User: The target is the toxin MazF from Yersiniaceae.

Target sequence: MIEYVPDAGDVVWLRTANGHQVVLVISAQAYNRRVGRMLCCPVTVDLKGYPFEVPLGGDPASAALADQLTSLDWRPRDAQLRGRAEPPALNAVRKLAHVLIG

Starting nanobody, numbered sequentially along the chain: QVQLVESGGGLVQAGGSLRLSCAASGISIEFLSDAWYRQDPGKQRALVARINLVNITYYDDSVKGRFTISRDNAKNTVHLQMNSLKPEDTAVYYCNAISLKTMEEYWGQGTQVTVSS

A model of the two together, with the target as the first chain:
């Protein structure tokens, strides 16, 4: 049996009380597996041209919000892989987050 | 201090093109984003186009496919290429930038674009 472990660049659905939350995984799989948490950014379809939006494509069009970096427990939220960001998009999210963090 | 200076506005016939330029000057400052806004008489300024520091662009639906925002880092300028102009594009256009470090907004003086039918 192979358990899914989130990896950097994965677009993941997380269970919530009212349905699901979509996130882009930023932290590496080794960290996510060992610690049971992951660093991630929310994904939205409400695109406003906000400078920290990084388009991920899709239908409807979606974007990661690179400034809303957070840490979440992914096992209790029943994390499910739904896609992967293209490498340039993941790199853009990392670059924007680095600007804020130093 | 940071100054944003627009140029390239003017009078043009419908179907024509204009290229707006925004030159940033002052002490060395990095911008999170550069944008063009428009203002119609009696209205608030509205976002037309934005480009961020990783070159991701955003356009208002009314200008998609006709306008292109671009940045020339070597010249510290931002451009708005305005093609297939319509009388409805008539407005004062303002250059806008957001400081990467302080999140402060800067505005240019505005440049008039007039599109005659």
């Amino acid at each position: 049996m192979i358990e899914y472990v989130p990896d950097a660049g994965d677009v993941v659905w997380l269970r919530t009380a009212n349905g699901h939350q979509v996130v882009l995984v930023i932290s590496a799989q080794a960290y996510n597996r060992r610690v049971g948490r992951m660093l991630c950014c929310p994904v939205t379809v409400d695109l406003k041209g906000y400078p920290f939006e990084v388009p991920l494509g899709g239908d409807p069009a979606s974007a990661a919000l690179a400034d809303q970096l957070t840490s979440l427990d992914w096992r209790p939220r029943d994390a499910q892989l739904r896609g992967r960001a293209e490498p340039p998009a993941l790199n853009a999210v990392r670059k924007l987050a680095h600007v804020l963090i130093g | 201090q940071v100054q944003l200076v627009e140029s390239g506005g003017g009078l043009v016939q419908a179907g024509g093109s204009l290229r707006l330029s925004c030159a940033a000057s002052g002490i060395s400052i990095e911008f999170l984003s550069d944008a063009w806004y428009r203002q119609d008489p009696g209205k608030q300024r509205a976002l037309v186009a934005r480009i961020n520091l990783v070159n991701i662009t955003y356009y208002d639906d009314s200008v998609k496919g006709r306008f292109t925002i671009s940045r020339d880092n070597a010249k510290n300028t931002v451009h708005l290429q305005m093609n297939s102009l319509k009388p409805e594009d008539t407005a004062v256009y303002y250059c806008n930038a957001i400081s990467l470090k302080t999140m402060e907004e800067y505005w240019g003086q505005g440049t008039q674009v007039t599109v005659s039918s």

Advisor: All structures and binding changes here are computed predictions for each variant, not measurements.

User: Would mutating the binder with L32Y+I56A tighten or loosen its grip on the target?

Advisor: Tighten it, by prediction. In CDR1, L32 lies against the target's P51 and F52, whereas Y32 finds no steady partner. In CDR2, the smaller A56 keeps target P55 but gives up target V54. Elsewhere, binder N52 gains a hydrogen bond to the target's E53 backbone, binder L47 meets target G49, binder Y58 reaches target L47, and binder L100 leaves target V99. The binder may be settling differently, though neither mutation can be credited alone. This candidate becomes the template, the design that further mutations build on.

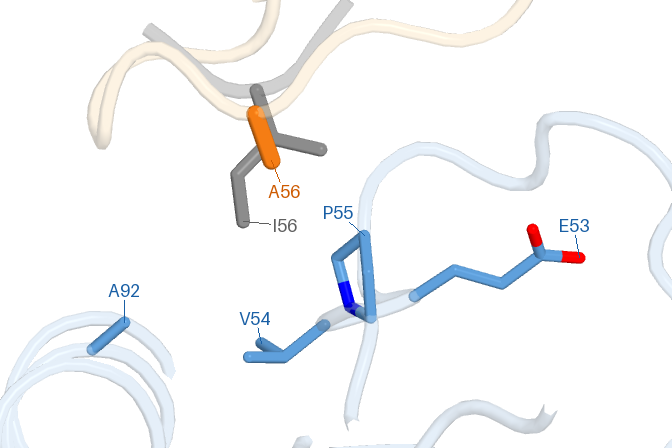
I56A near target E53, V54, P55 and A92, with the old side chain gray, the new one orange and target residues blue. Here and below, any dashes link polar atoms that lie close in one sampled model; the description keeps to bonds found in a majority of the models.

User: Imagine a version that differs from the template only by Y58R. How would its affinity compare?

Advisor: Much lower predicted affinity. Y58, in CDR2, rests on the target's L47, K48 and G49 loop, and with arginine the binder has no reliable placement. A flat ring probably suits this stretch better than a flexible, positive side chain beside the target's lysine. Y58 stays.

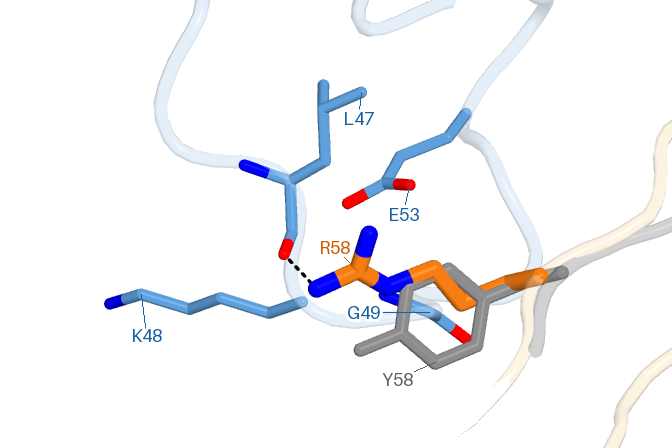
Y58R beside target L47, K48, G49 and E53.

User: What is the expected binding outcome of A56V?

Advisor: Probably diminished binding. Valine still touches target P55, but binder N52 loses its hydrogen bond to the target's E53 backbone. The branched side chain may hold CDR2 a little away from that strand. The template keeps alanine.

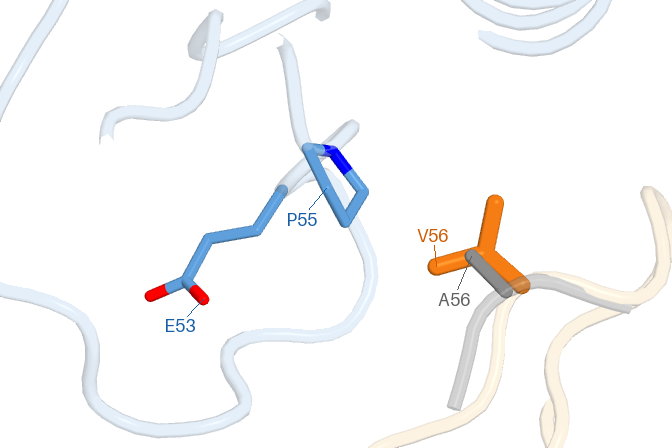
A56V with target E53 and P55.

User: Would Y58V+L100W strengthen or weaken the hold?

Advisor: Weaken it greatly, in the prediction, leaving no dependable arrangement. Valine removes the ring lying along target residues 47 to 49. In CDR3, tryptophan adds bulk where the template's L100 sits against target P51 and F52. Either could be responsible, and neither is kept.

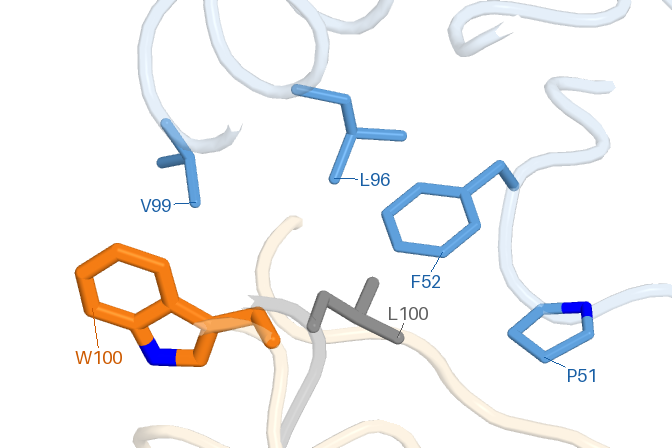
L100W among target P51, F52, L96 and V99.

User: How would affinity compare with L53H as the only change?

Advisor: The modelled affinity is lower. Binder L53, in CDR2, leans on K95, L96 and V99 of a target helix, while histidine reaches only L96. A polar ring seems a poorer match for this largely greasy surface, so leucine stays.

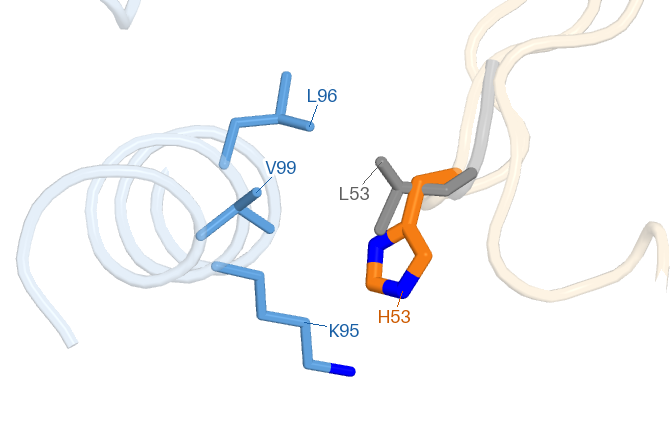
L53H facing target K95, L96 and V99.

User: What is expected of S33D?

Advisor: Probably much diminished binding. The small CDR1 residue S33 sits against target P51, and with aspartate the complex becomes uncertain. Proline offers nothing to pair with a negative charge, which would plausibly be costly to bury there. The template is unchanged.

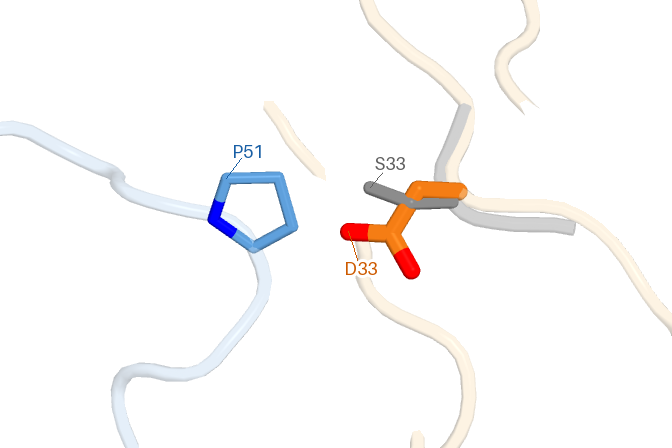
S33D next to target P51.

User: Would R50K+Y58I tighten or loosen the grip?

Advisor: Loosen it sharply, by prediction, with no clear binding position. Binder R50, in CDR2, hydrogen-bonds to the target's G49 backbone and lies against P51. Lysine keeps the charge but lacks arginine's flat, hydrogen-bonding tip. The Y58 ring goes too, so the causes cannot be separated, and both mutations are dropped.

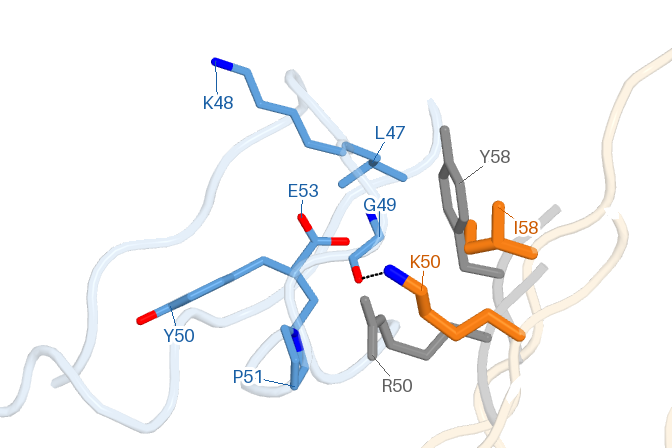
Y58I+R50K along target residues L47 to P51 and E53.

User: Imagine the template with N52L+Y58R. How does it compare?

Advisor: Far lower computed affinity, and no trustworthy fit. Leucine's side chain cannot hydrogen-bond, whereas binder N52, in CDR2, bonds to the target backbone at P51 and E53. But Y58R is already very damaging alone, so this says little about N52L. Neither carries forward.

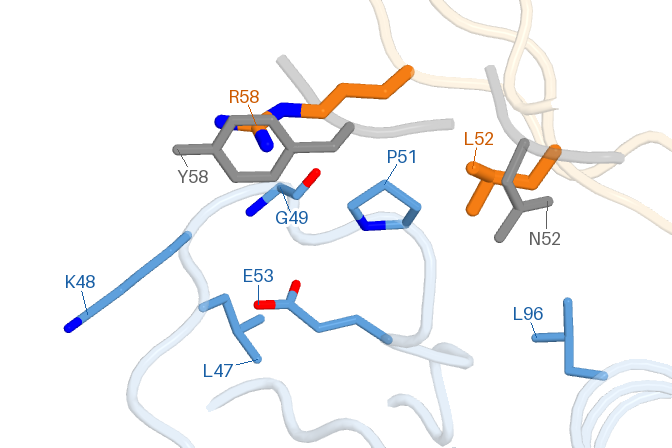
Y58R+N52L with target L47, K48, G49, P51, E53 and L96.

User: What is the expected outcome of A56I+Y58N?

Advisor: Probably a large loss of binding, with the placement unresolved. Isoleucine returns the starting residue to the spot beside target P55, while asparagine puts a short amide where tyrosine covers the target loop. The starting design accommodates I56, which points suspicion at Y58N without isolating it. The template stands.

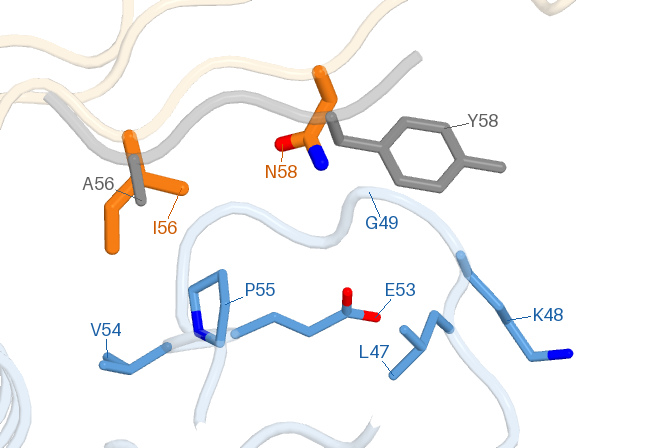
Y58N+A56I near target L47 to G49 and E53 to P55.

User: Would L53V+Y58H make the hold firmer or looser?

Advisor: Much looser, as modelled, and the binder finds no convincing position. Valine shortens the side chain that reaches the target helix. Histidine keeps a ring by the target loop, but a smaller, more polar one. Even this fairly conservative pair is left behind.

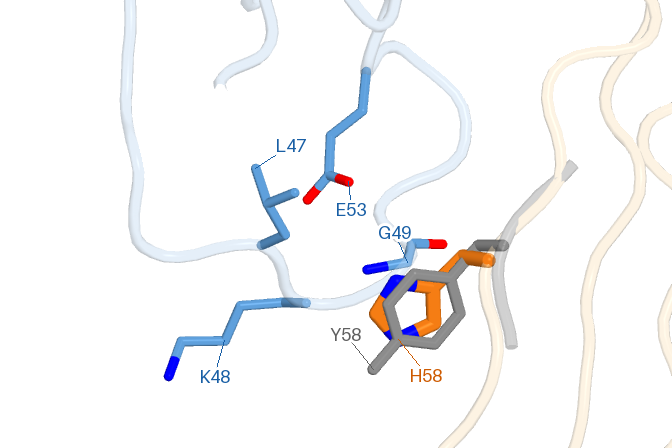
Y58H beside target L47, K48, G49 and E53.

User: How would a candidate carrying N52L+L53D compare in affinity?

Advisor: Much lower predicted affinity, with no settled complex. The pair reverses the pattern of this CDR2 segment, putting a greasy residue where the target backbone offers hydrogen bonds and a charge where target L96 and V99 offer grease. Both mismatches may matter, and neither mutation is adopted.

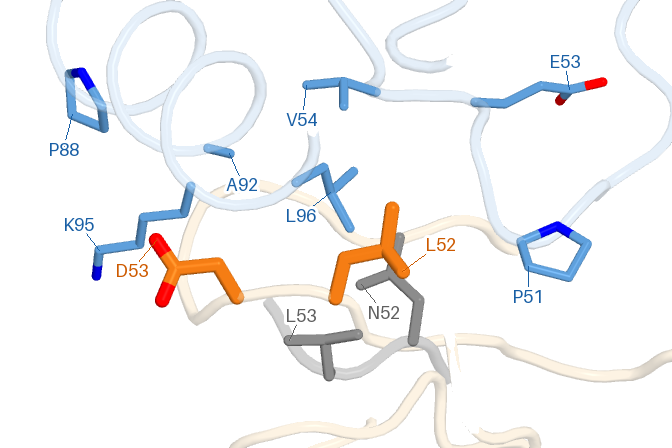
N52L+L53D with target P51, E53, V54, P88, A92, K95 and L96.

User: What binding should be expected from S33I+A56G?

Advisor: Probably far weaker binding, and the arrangement is unclear. Isoleucine may crowd target P51, where serine fits. Glycine removes the methyl group touching target P55 and makes the backbone more flexible. Their shares of the loss are unknown, and the template keeps S33 and A56.

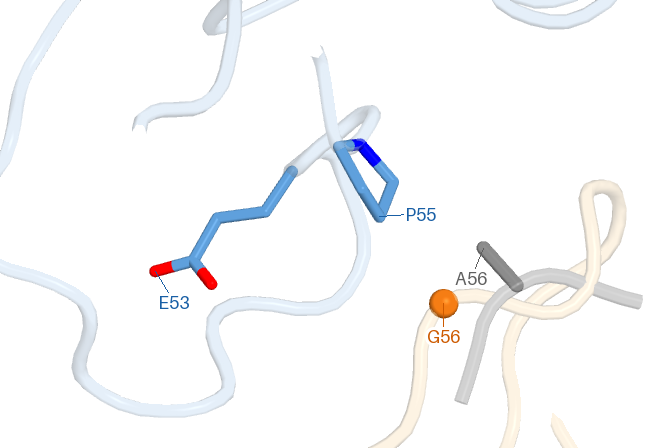
A56G near target E53 and P55.

User: Would N52S+L53R tighten or loosen the grip?

Advisor: Loosen it greatly, according to the prediction, which yields no reliable fit. Serine may be too short for asparagine's bonds to the target backbone, and arginine brings positive charge toward target K95 and its nonpolar neighbors. Both are set aside.

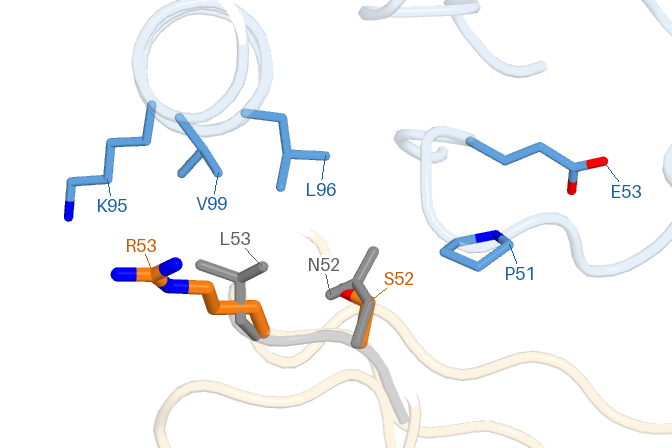
L53R+N52S with target P51, E53, K95, L96 and V99.

User: Imagine a version differing only by T57I+M103Y. How would its affinity compare?

Advisor: Higher predicted affinity. Neither T57 in CDR2 nor M103 in CDR3 has a steady target contact. Now I57 grazes target P55, and Y103 rests against target F52. That meeting of aromatic rings is a plausible source of the gain, though the mutations arrive together. Binder N52 loses its bond to the target's E53 backbone, so that bond appears dispensable. This candidate is the new template.

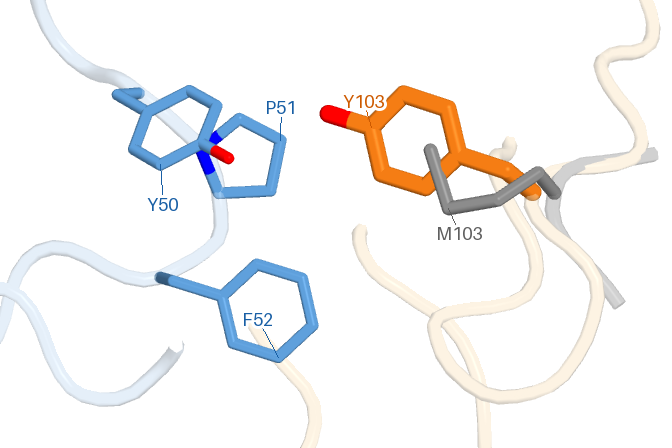
M103Y beside target Y50, P51 and F52.

User: What is the expected outcome of A56M+Y58E?

Advisor: Probably greatly diminished binding, without a credible placement. Methionine puts a long side chain where alanine meets target P55, and glutamate replaces the ring on the target loop. Any attraction to target K48 seems insufficient to offset the pair. The template remains as it is.

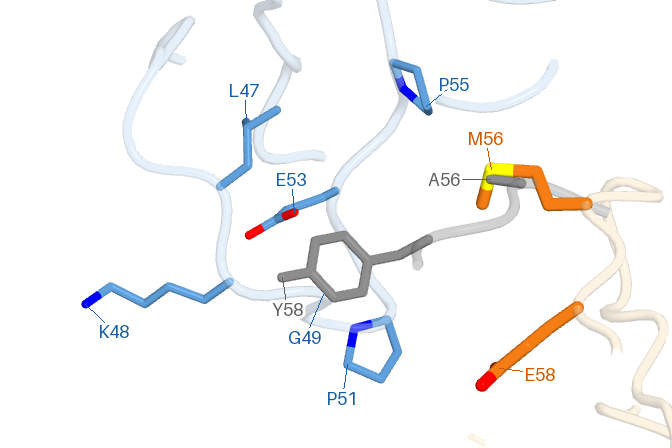
A56M+Y58E with target L47, K48, G49, P51, E53 and P55.

User: Would N52D+Y58G strengthen or weaken the hold?

Advisor: Weaken it severely, by prediction, leaving the binder's position in doubt. N52 still bonds to the target's P51 backbone in the template. Proline's backbone can only accept a hydrogen bond, and aspartate's charged side chain cannot donate one. Glycine also strips away the Y58 ring, so either could explain the loss. Neither is retained.

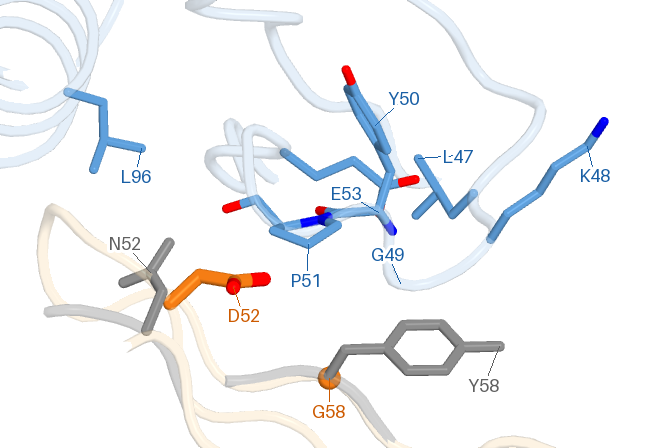
N52D+Y58G laid onto the template's pose, with target L47 to P51, E53 and L96.

User: How would affinity compare with F31I alone?

Advisor: The computed affinity is higher. Neither phenylalanine nor isoleucine at this CDR1 position makes steady contact with the target, so direct contacts do not explain it. Binder S33 regains a touch on target P51 that had lapsed, and binder Y103 now reaches P51 too, suggesting a subtle repositioning of the loops. F31I joins the template.

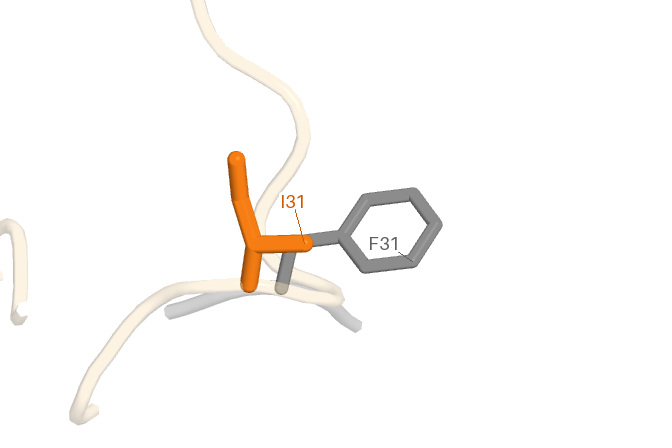
F31I, with no target residue close enough to be drawn.

User: What is expected of R50H+Y103L?

Advisor: Probably much weaker binding, with no dependable complex. Histidine may fall short of the target's G49 backbone, which R50 bonds to, and leucine removes the ring lying on target P51 and F52. Both alter the packing around P51, so blame cannot be divided. The template keeps R50 and Y103.

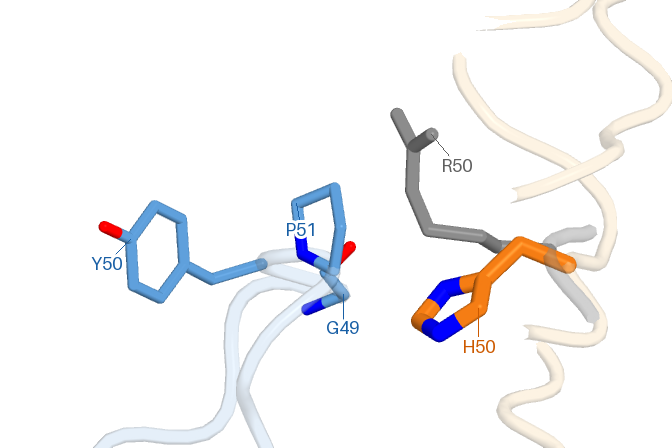
R50H near target G49, Y50 and P51.

User: Would A56E+K101R tighten or loosen the grip?

Advisor: Loosen it markedly, as modelled, and no clear fit emerges. Glutamate brings size and charge to the spot against target P55. K101, in CDR3, only brushes the target's V99 and L100, and arginine preserves its charge. That makes A56E the likelier cause, though it is not isolated. Neither is kept.

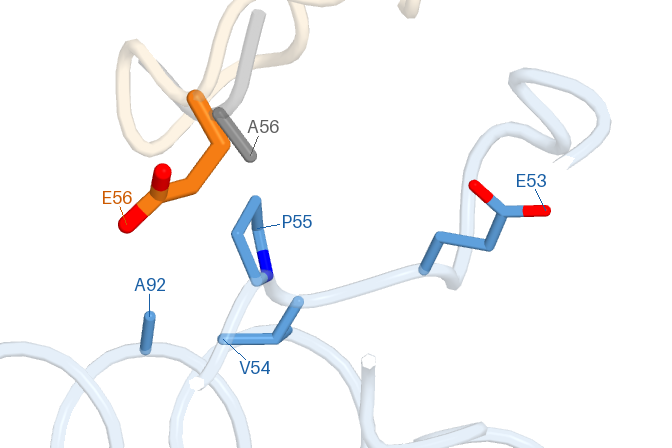
A56E with target E53, V54, P55 and A92.

User: Which design comes out best overall?

Advisor: The template carrying F31I+L32Y+I56A+T57I+M103Y. It is predicted to bind far better than the starting nanobody, with moderate confidence in the modelled interface.

Its sequence: QVQLVESGGGLVQAGGSLRLSCAASGISIEIYSDAWYRQDPGKQRALVARINLVNAIYYDDSVKGRFTISRDNAKNTVHLQMNSLKPEDTAVYYCNAISLKTYEEYWGQGTQVTVSS

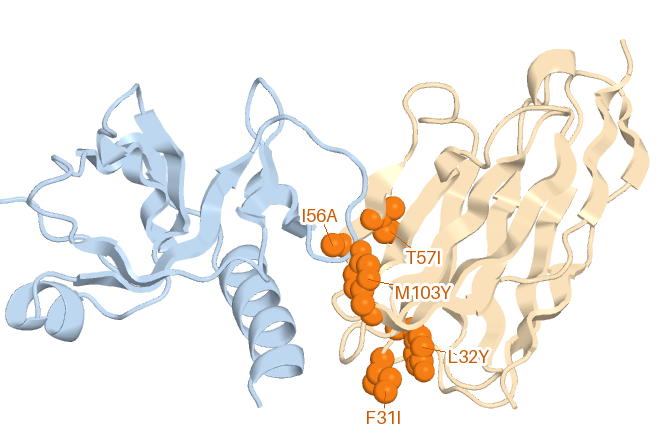
The whole final complex, with the target pale blue, the binder pale orange and the side chains that differ from the start as orange spheres.

User: What does this target want from a binder?

Advisor: The predictions favor close coverage of the target loop from L47 to F52. Binder Y58 lays its ring along target L47, K48 and G49, with the binder's framework L47 also against G49. Binder L100 and Y103 supply nonpolar and aromatic surface for target P51 and F52, and a small, uncharged S33 fits beside P51. Binder R50 and N52 provide hydrogen bonds to the target backbone at G49 and P51, respectively.

Around that loop, the predictions favor modestly sized nonpolar residues. Binder L53 meets L96 on the target helix, binder V54 meets target A92, K95 and L96, and alanine suits binder position 56 better than valine does against target P55. Away from the contacts, isoleucine is preferred to phenylalanine at binder position 31.

The clearest things to avoid in the binder are arginine at 58, aspartate at 33 and, less severely, histidine at 53 and valine at 56. Every candidate that replaces Y58, R50 or N52 is predicted to bind far worse. Most of that evidence comes from paired mutations, so it favors keeping those residues without showing that each is irreplaceable.